User: A tyrosine on one of the target's helices touches two loops of my nanobody at once. The target is a DUF4262 domain-containing protein from Cellulomonas, possibly just one domain of it.

Target: MRTHEDHALRGEIELYGWALQYVVGARLATSFGYTAGLHLRDLPELVDAGLPPEQAWLVLDDVAGRATAGLALDDGAVVGDLPLGLHARLVAVEDTTELHRARALTGSPDRLRALHLDLSVA

Starting nanobody: DVQLQESGGGLVQAGGSLRLSCAASGSILSPRMVGWWRQAPGKEREFVARITSTGSIALADSVKGRFTISIDSAENTLALQMNRLKPEDTAVYYCFASRGRFYWGQGTQVTVSS

Backbone model:
Amino acid sequence: MRTHEDHALRGEIELYGWALQYVVGARLATSFGYTAGLHLRDLPELVDAGLPPEQAWLVLDDVAGRATAGLALDDGAVVGDLPLGLHARLVAVEDTTELHRARALTGSPDRLRALHLDLSVA
Amino acid sequence: DVQLQESGGGLVQAGGSLRLSCAASGSILSPRMVGWWRQAPGKEREFVARITSTGSIALADSVKGRFTISIDSAENTLALQMNRLKPEDTAVYYCFASRGRFYWGQGTQVTVSS
Repeated sequence: MRTHEDHALRGEIELYGWALQYVVGARLATSFGYTAGLHLRDLPELVDAGLPPEQAWLVLDDVAGRATAGLALDDGAVVGDLPLGLHARLVAVEDTTELHRARALTGSPDRLRALHLDLSVA
Repeated sequence: DVQLQESGGGLVQAGGSLRLSCAASGSILSPRMVGWWRQAPGKEREFVARITSTGSIALADSVKGRFTISIDSAENTLALQMNRLKPEDTAVYYCFASRGRFYWGQGTQVTVSS
């Protein structure tokens, strides 16, 4: 049981509005960052893959910040003017089972929504 | 909102050293992380170094062994000590803080002449 990590996660969400997570895969292409806690604001969690942690988090913070300021996060929408010269198409995530920290925050993990940021150079 | 102001940039010869500082409007320890990114002409910003509120440090591979990031909590400042500078380190260096969003300073120019 990782109750200490859960306390730290909730503290981050309380202080900053959401938490930033990173999952190291076997290679960079399978590594991903994600948000935990946006669902508490009735927003989908956000996911981006293929970037090192600091770059992944920079992009996630940018989009999450826009979403909390009123940007609609719809499946298929395009979000431009991202950091690192990027833009993203938002793609609904079918299976959120790997978003462990975000799922741990809800009593209804099967209803957790998430959008993958399909990143391209603008 | 976090307001950040860099200082310490300038012109230095290759092989030299330079120390950048960043002052913050609030406690430098309150963001989830603080650090440095840089932007060379015609390129996108690139990560240099960061330190988290728990003291965890990461540096870009290109600067490991040459740059050191630190916090002076008594002065409420973030520092980047840059040693063995190369012309490739020439860039505008930005202090950043992650506090719900990323906040950036205005940047300070570092120019490394050959």

How do they meet?

Advisor: Every structure and outcome here is a computed prediction, with no experiment behind it. Numbering runs sequentially along each chain, without an antibody scheme. Your tyrosine is target Y16, met by CDR1 and CDR3. The site also offers acidic E12, E54 and D61 and hydrophobic W57, L58 and L84, part of which the binder's framework covers.

User: Binder F102, in CDR3, rests against target L58 and D61. What does F102L do?

Advisor: That variant is far inferior to the start by the score. Leucine reaches the same residues, but probably fills the space less well than a flat ring.

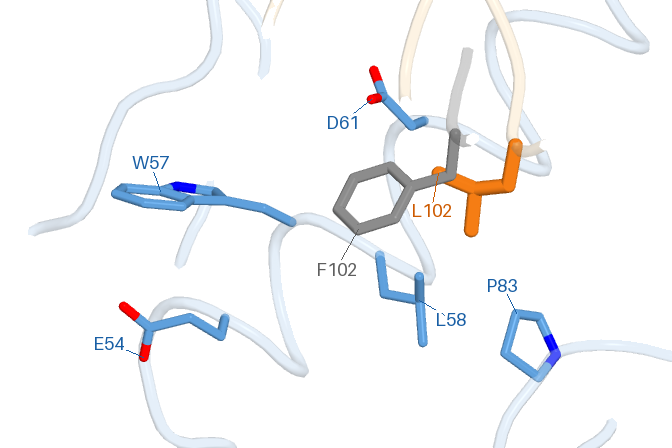
F102L near target E54, W57, L58 and D61, with the old side chain gray, the new one orange and target residues blue. In every panel, a dashed line is a polar contact in that particular model; the description keeps to bonds found in a majority of the models.

User: And L29S+A58R? Binder L29 has no stable contact, and A58, in CDR2, grazes target E54.

Advisor: By the score it is inferior, so the start remains the incumbent. R58 gains a salt bridge to target E54, which leaves the decline unexplained; either substitution could be responsible.

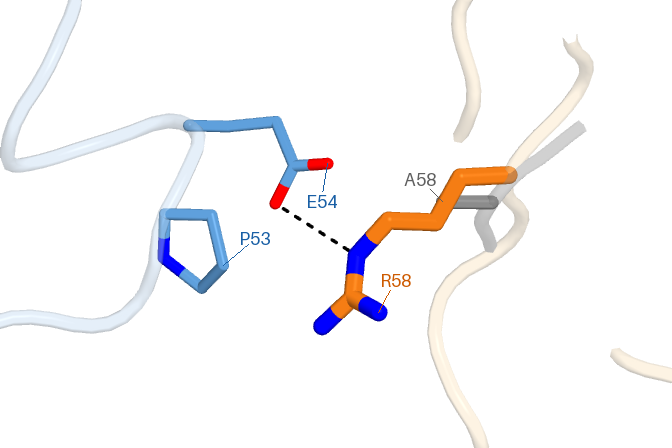
A58R beside target P53 and E54.

User: Binder S30 hydrogen-bonds through its backbone to target Y16, and S98 bonds to target D61. How does S30D+S98F fare?

Advisor: It is far inferior, and no reliable binding pose emerges. Phenylalanine cannot keep serine's hydrogen bond, and aspartate brings negative charge toward an acidic site, so both are suspects.

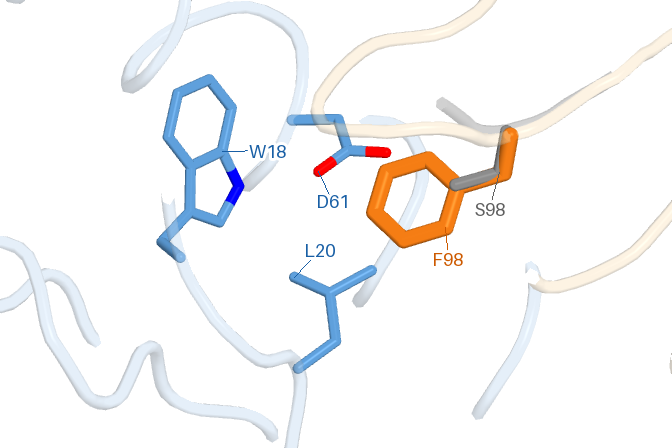
S98F overlaid on the earlier pose, with target W18, L20 and D61.

User: What about P31D? That CDR1 proline only brushes target Y16.

Advisor: The score is about level, and the incumbent stays. Aspartate makes equally faint contact, suggesting that this side chain contributes little.

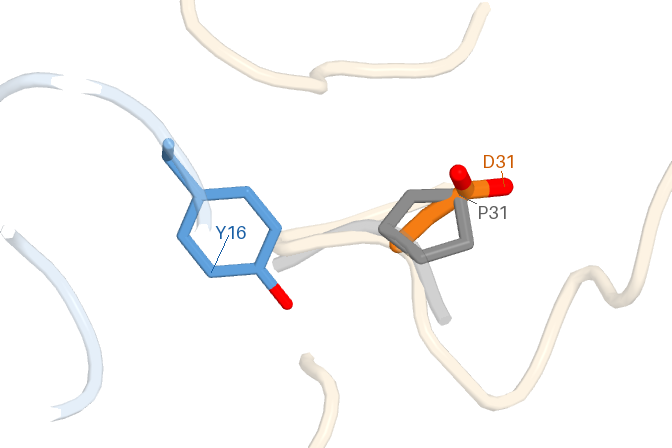
P31D next to target Y16.

User: Binder R50, in CDR2, lies against target E54 and forms a salt bridge with it. What follows from R50N?

Advisor: A far inferior variant, which cannot be placed on the target with confidence. Asparagine is shorter and neutral, so it probably gives up an anchoring charge pair.

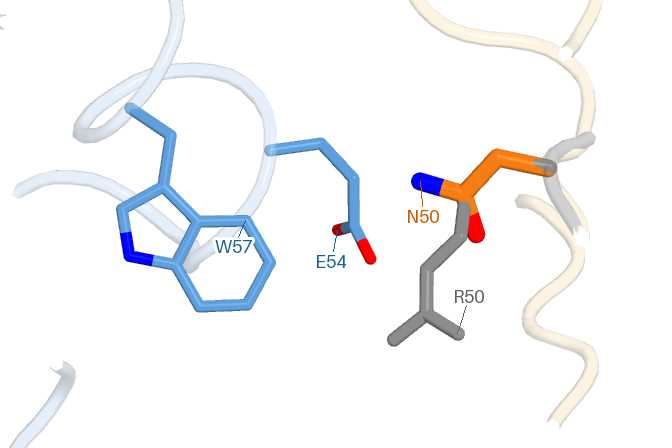
R50N overlaid on the earlier pose, with target E54 and W57.

User: What if the binder's ring against target L58 and D61 changes through F102Y?

Advisor: This is superior by the score and becomes the incumbent. Tyrosine keeps both contacts. A more polar ring may suit the neighboring carboxylate, though no new hydrogen bond appears.

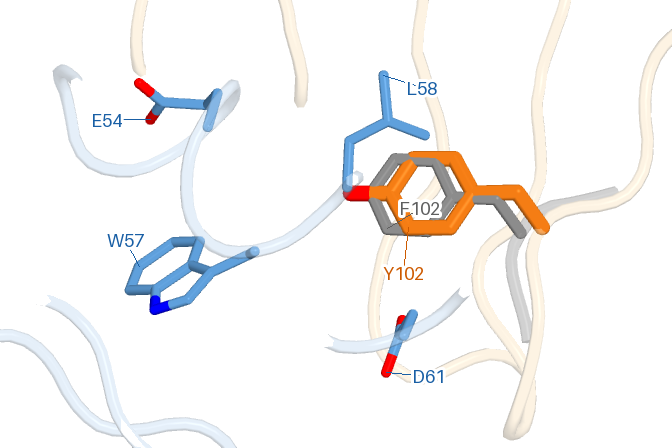
F102Y among target E54, W57, L58 and D61.

User: On that background, how is S98N+Y102H? Binder S98 bonds to target D61, while Y102 leans on target L58 and D61.

Advisor: The pair is superior by the score, so N98 and H102 carry forward. Both hydrogen-bond to target D61, and histidine preserves the ring's packing. Binder R32 loses its salt bridge to that aspartate, and binder P31 a backbone bond to target Y16. The paired CDR3 bonds may outweigh those losses, but this comparison cannot divide the credit.

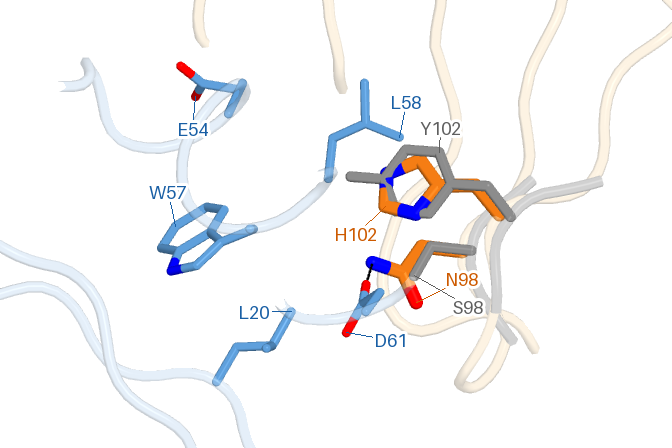
S98N+Y102H with target L20, W57, L58 and D61.

User: In CDR3, R99 lies on target Y16, and G100 skims target Y16, W18 and D61. What of R99F+G100I?

Advisor: It comes out far inferior to the incumbent. Both new side chains touch target Y16, F99 also reaches target L15, and binder P31 regains its backbone bond. Those gains do not explain the result; losing a positive charge or glycine's flexibility might.

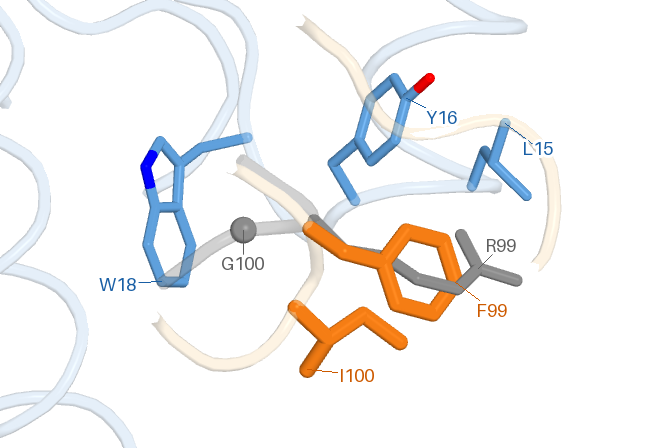
R99F+G100I beside target L15, Y16 and W18.

User: Binder M33, in CDR1, contacts target W57, and N98 bonds to target D61. How does M33A+N98S compare?

Advisor: The score marks it inferior. Serine still bonds to the aspartate, but alanine no longer reaches the tryptophan. Lost hydrophobic packing is a plausible cost, although N98S may contribute.

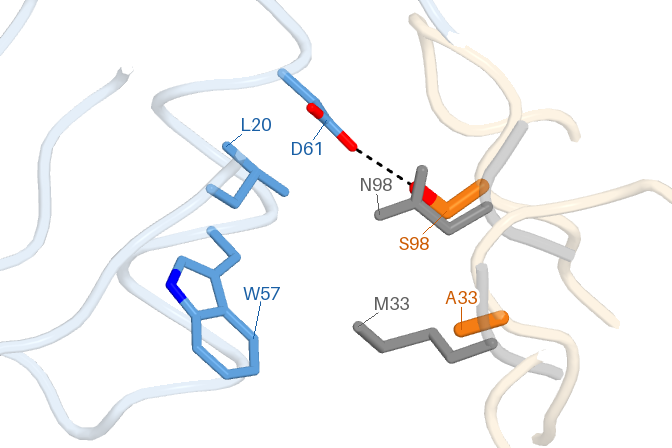
M33A+N98S with target L20, W57 and D61.

User: And N98S+G100S, changing that same partner of target D61 and the glycine near target Y16, W18 and D61?

Advisor: Also inferior. S98 keeps the hydrogen bond and S100 settles against target W18. Asparagine may have the better reach, or the loop may prefer glycine.

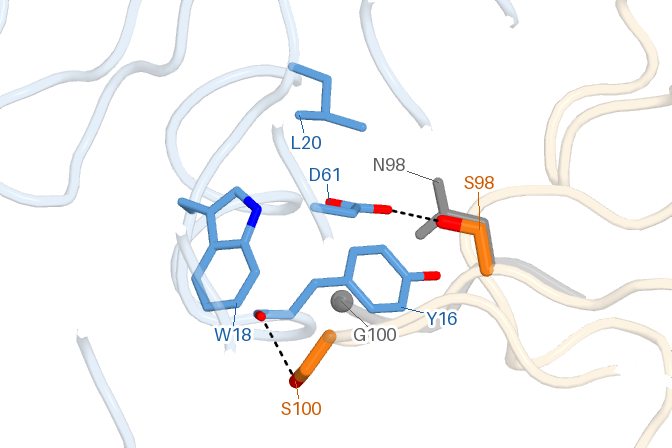
N98S+G100S with target Y16, W18, L20 and D61.

User: Binder N98 and H102 both bond to target D61, and H102 also touches target L58. What happens with N98L+H102F?

Advisor: By the score it is far inferior, and its pose is uncertain. Neither new side chain can donate a hydrogen bond, which probably leaves the aspartate poorly satisfied. The starting design accommodates F102, but alongside a polar S98.

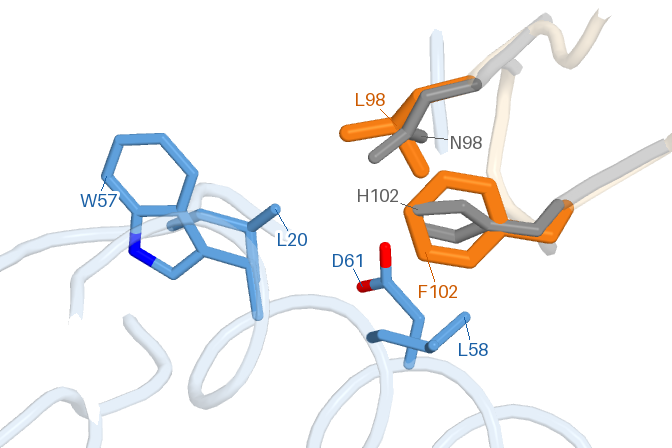
N98L+H102F overlaid on the earlier pose, with target L20, W57, L58 and D61.

User: In the incumbent, R101 of CDR3 covers target G65 and hydrogen-bonds to its backbone. What does R101S give?

Advisor: An inferior variant. Serine holds no lasting contact, presumably because it is too short to reach the helix backbone that the glycine leaves exposed.

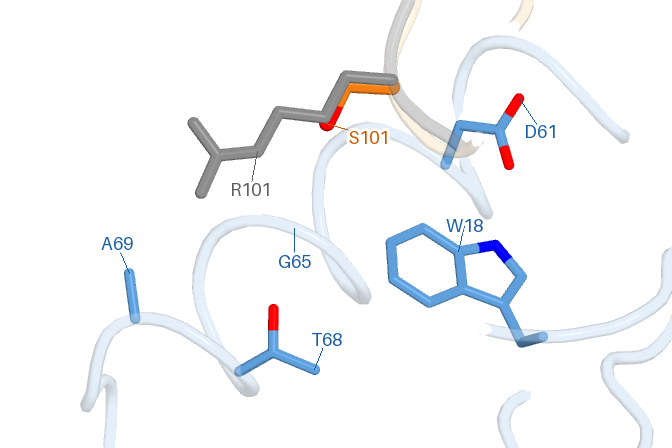
R101S near target D61, G65, T68 and A69.

User: Binder R32, in CDR1, nestles against target E12, Y16 and L20. It forms a salt bridge with E12, bonds through its own backbone to Y16, and bonds to the backbone of target W18. How about R32Y?

Advisor: That is far inferior by the score, with no dependable pose. A rigid, neutral ring seems unable to replace arginine's combination of reach, charge and hydrogen bonding.

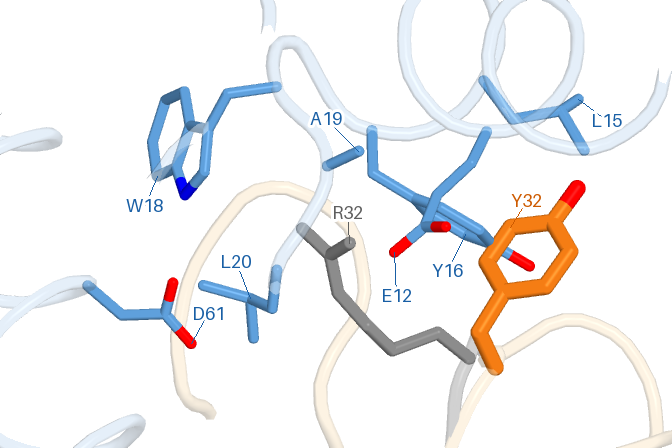
R32Y overlaid on the earlier pose, with target E12, Y16, W18 and L20.

User: Binder P31 lightly touches target Y16, as G100 does target Y16, W18 and D61. Where does P31K+G100Y land?

Advisor: It is inferior to the incumbent. The new side chains make only glancing contact, while binder R32 loses its backbone bond to target Y16 and binder R99 its packing there. Added bulk may shift the loops.

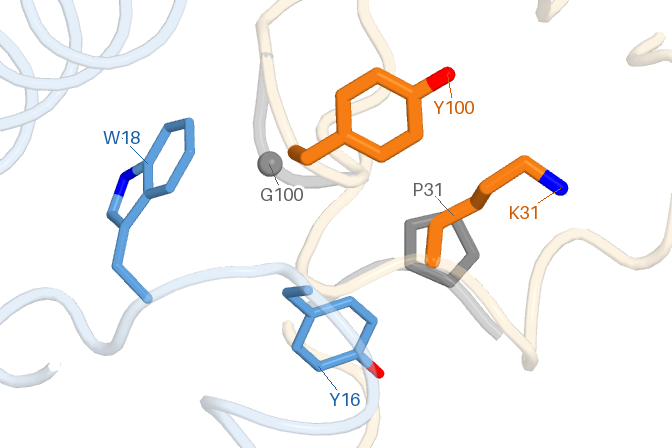
P31K+G100Y beside target Y16 and W18.

User: And P31A+G100E, at those same lightly touching positions?

Advisor: Again the score is inferior. E100 finds no steady partner and binder R99 leaves target Y16, although binder F96 gains contact with target L58. Glutamate may be unwelcome near target D61, but its effect is not isolated.

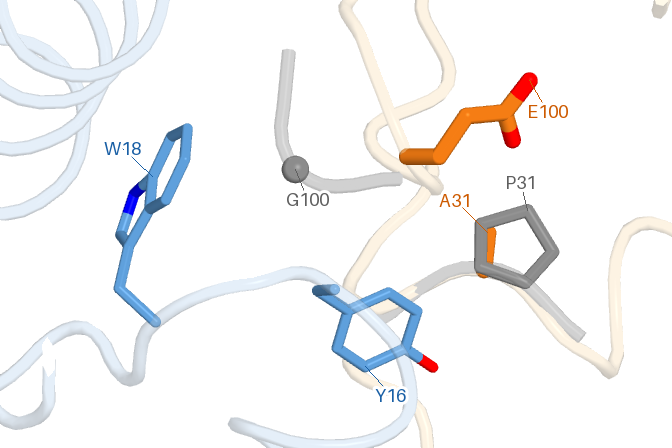
P31A+G100E beside target Y16 and W18.

User: What about G100W alone, replacing the glycine that skims target Y16, W18 and D61?

Advisor: It proves inferior. Tryptophan lies against target Y16 and binder E44 gains packing with target G85, but binder R32 loses its backbone bond to the tyrosine. Glycine may serve by leaving room for its neighbors.

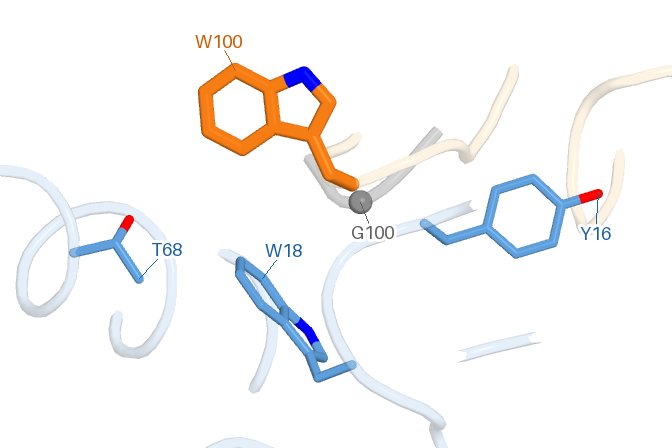
G100W with target Y16, W18 and T68.

User: Returning to the binder arginine that engages target E12, Y16, W18 and L20, how does R32I do?

Advisor: Far inferior by the score. The nanobody adopts a different pose, with I32 against target L58. Together with R32Y, this suggests that the arginine helps set the binder's orientation.

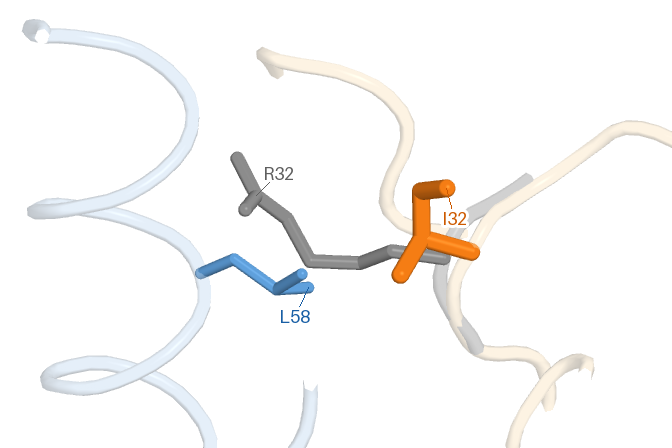
R32I with target L58, the old binder overlaid on the new pose.

User: Binder A58 grazes target E54, and R101 rests on target G65 and bonds to its backbone. What does A58S+R101N do?

Advisor: The variant is far inferior to the incumbent. S58 gains a hydrogen bond to target E54, while N101 scarcely reaches target G65. Losing arginine probably hurts, as in R101S, but the contacts do not explain the larger drop.

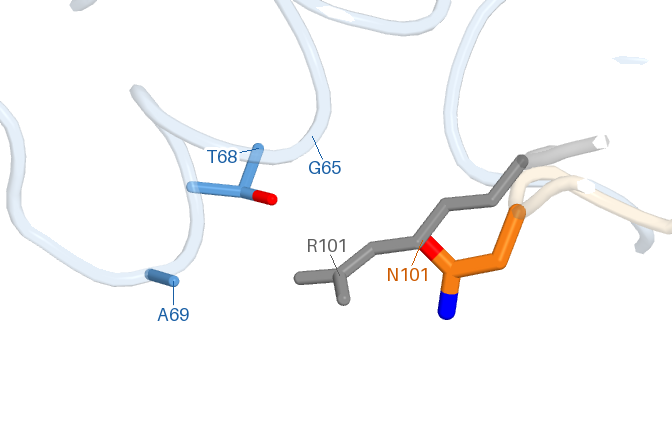
R101N near target G65, T68 and A69.

User: Which design is best overall?

Advisor: The incumbent carrying S98N+F102H relative to the start. It is far superior to the start by the score, and its interface is predicted with confidence.

Final nanobody: DVQLQESGGGLVQAGGSLRLSCAASGSILSPRMVGWWRQAPGKEREFVARITSTGSIALADSVKGRFTISIDSAENTLALQMNRLKPEDTAVYYCFANRGRHYWGQGTQVTVSS

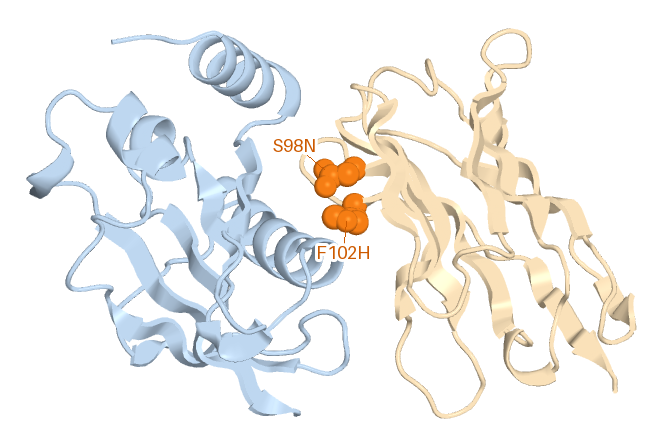
The whole final complex, target pale blue and binder pale orange, with side chains that differ from the start as orange spheres.

User: What does this target want from a binder?

Advisor: The predictions favor long, positive side chains at three binder positions: R32 for target E12 and the backbone of W18, R50 for target E54, and R101 for the backbone of target G65. Around target D61 they favor hydrogen-bond donors, with asparagine at binder position 98 and a polar ring at 102 that also covers target L58.

The best design also keeps binder M33 on target W57, and binder S30 and R99 at target Y16, though none is varied alone. Framework W37, E44, F47 and W104, never varied, cover the patch around target E54, L58 and L84.

The predictions argue against replacing those three arginines, putting hydrophobic residues at binder position 98, swapping the ring at 102 for leucine, or enlarging G100, even when a bigger side chain adds contact.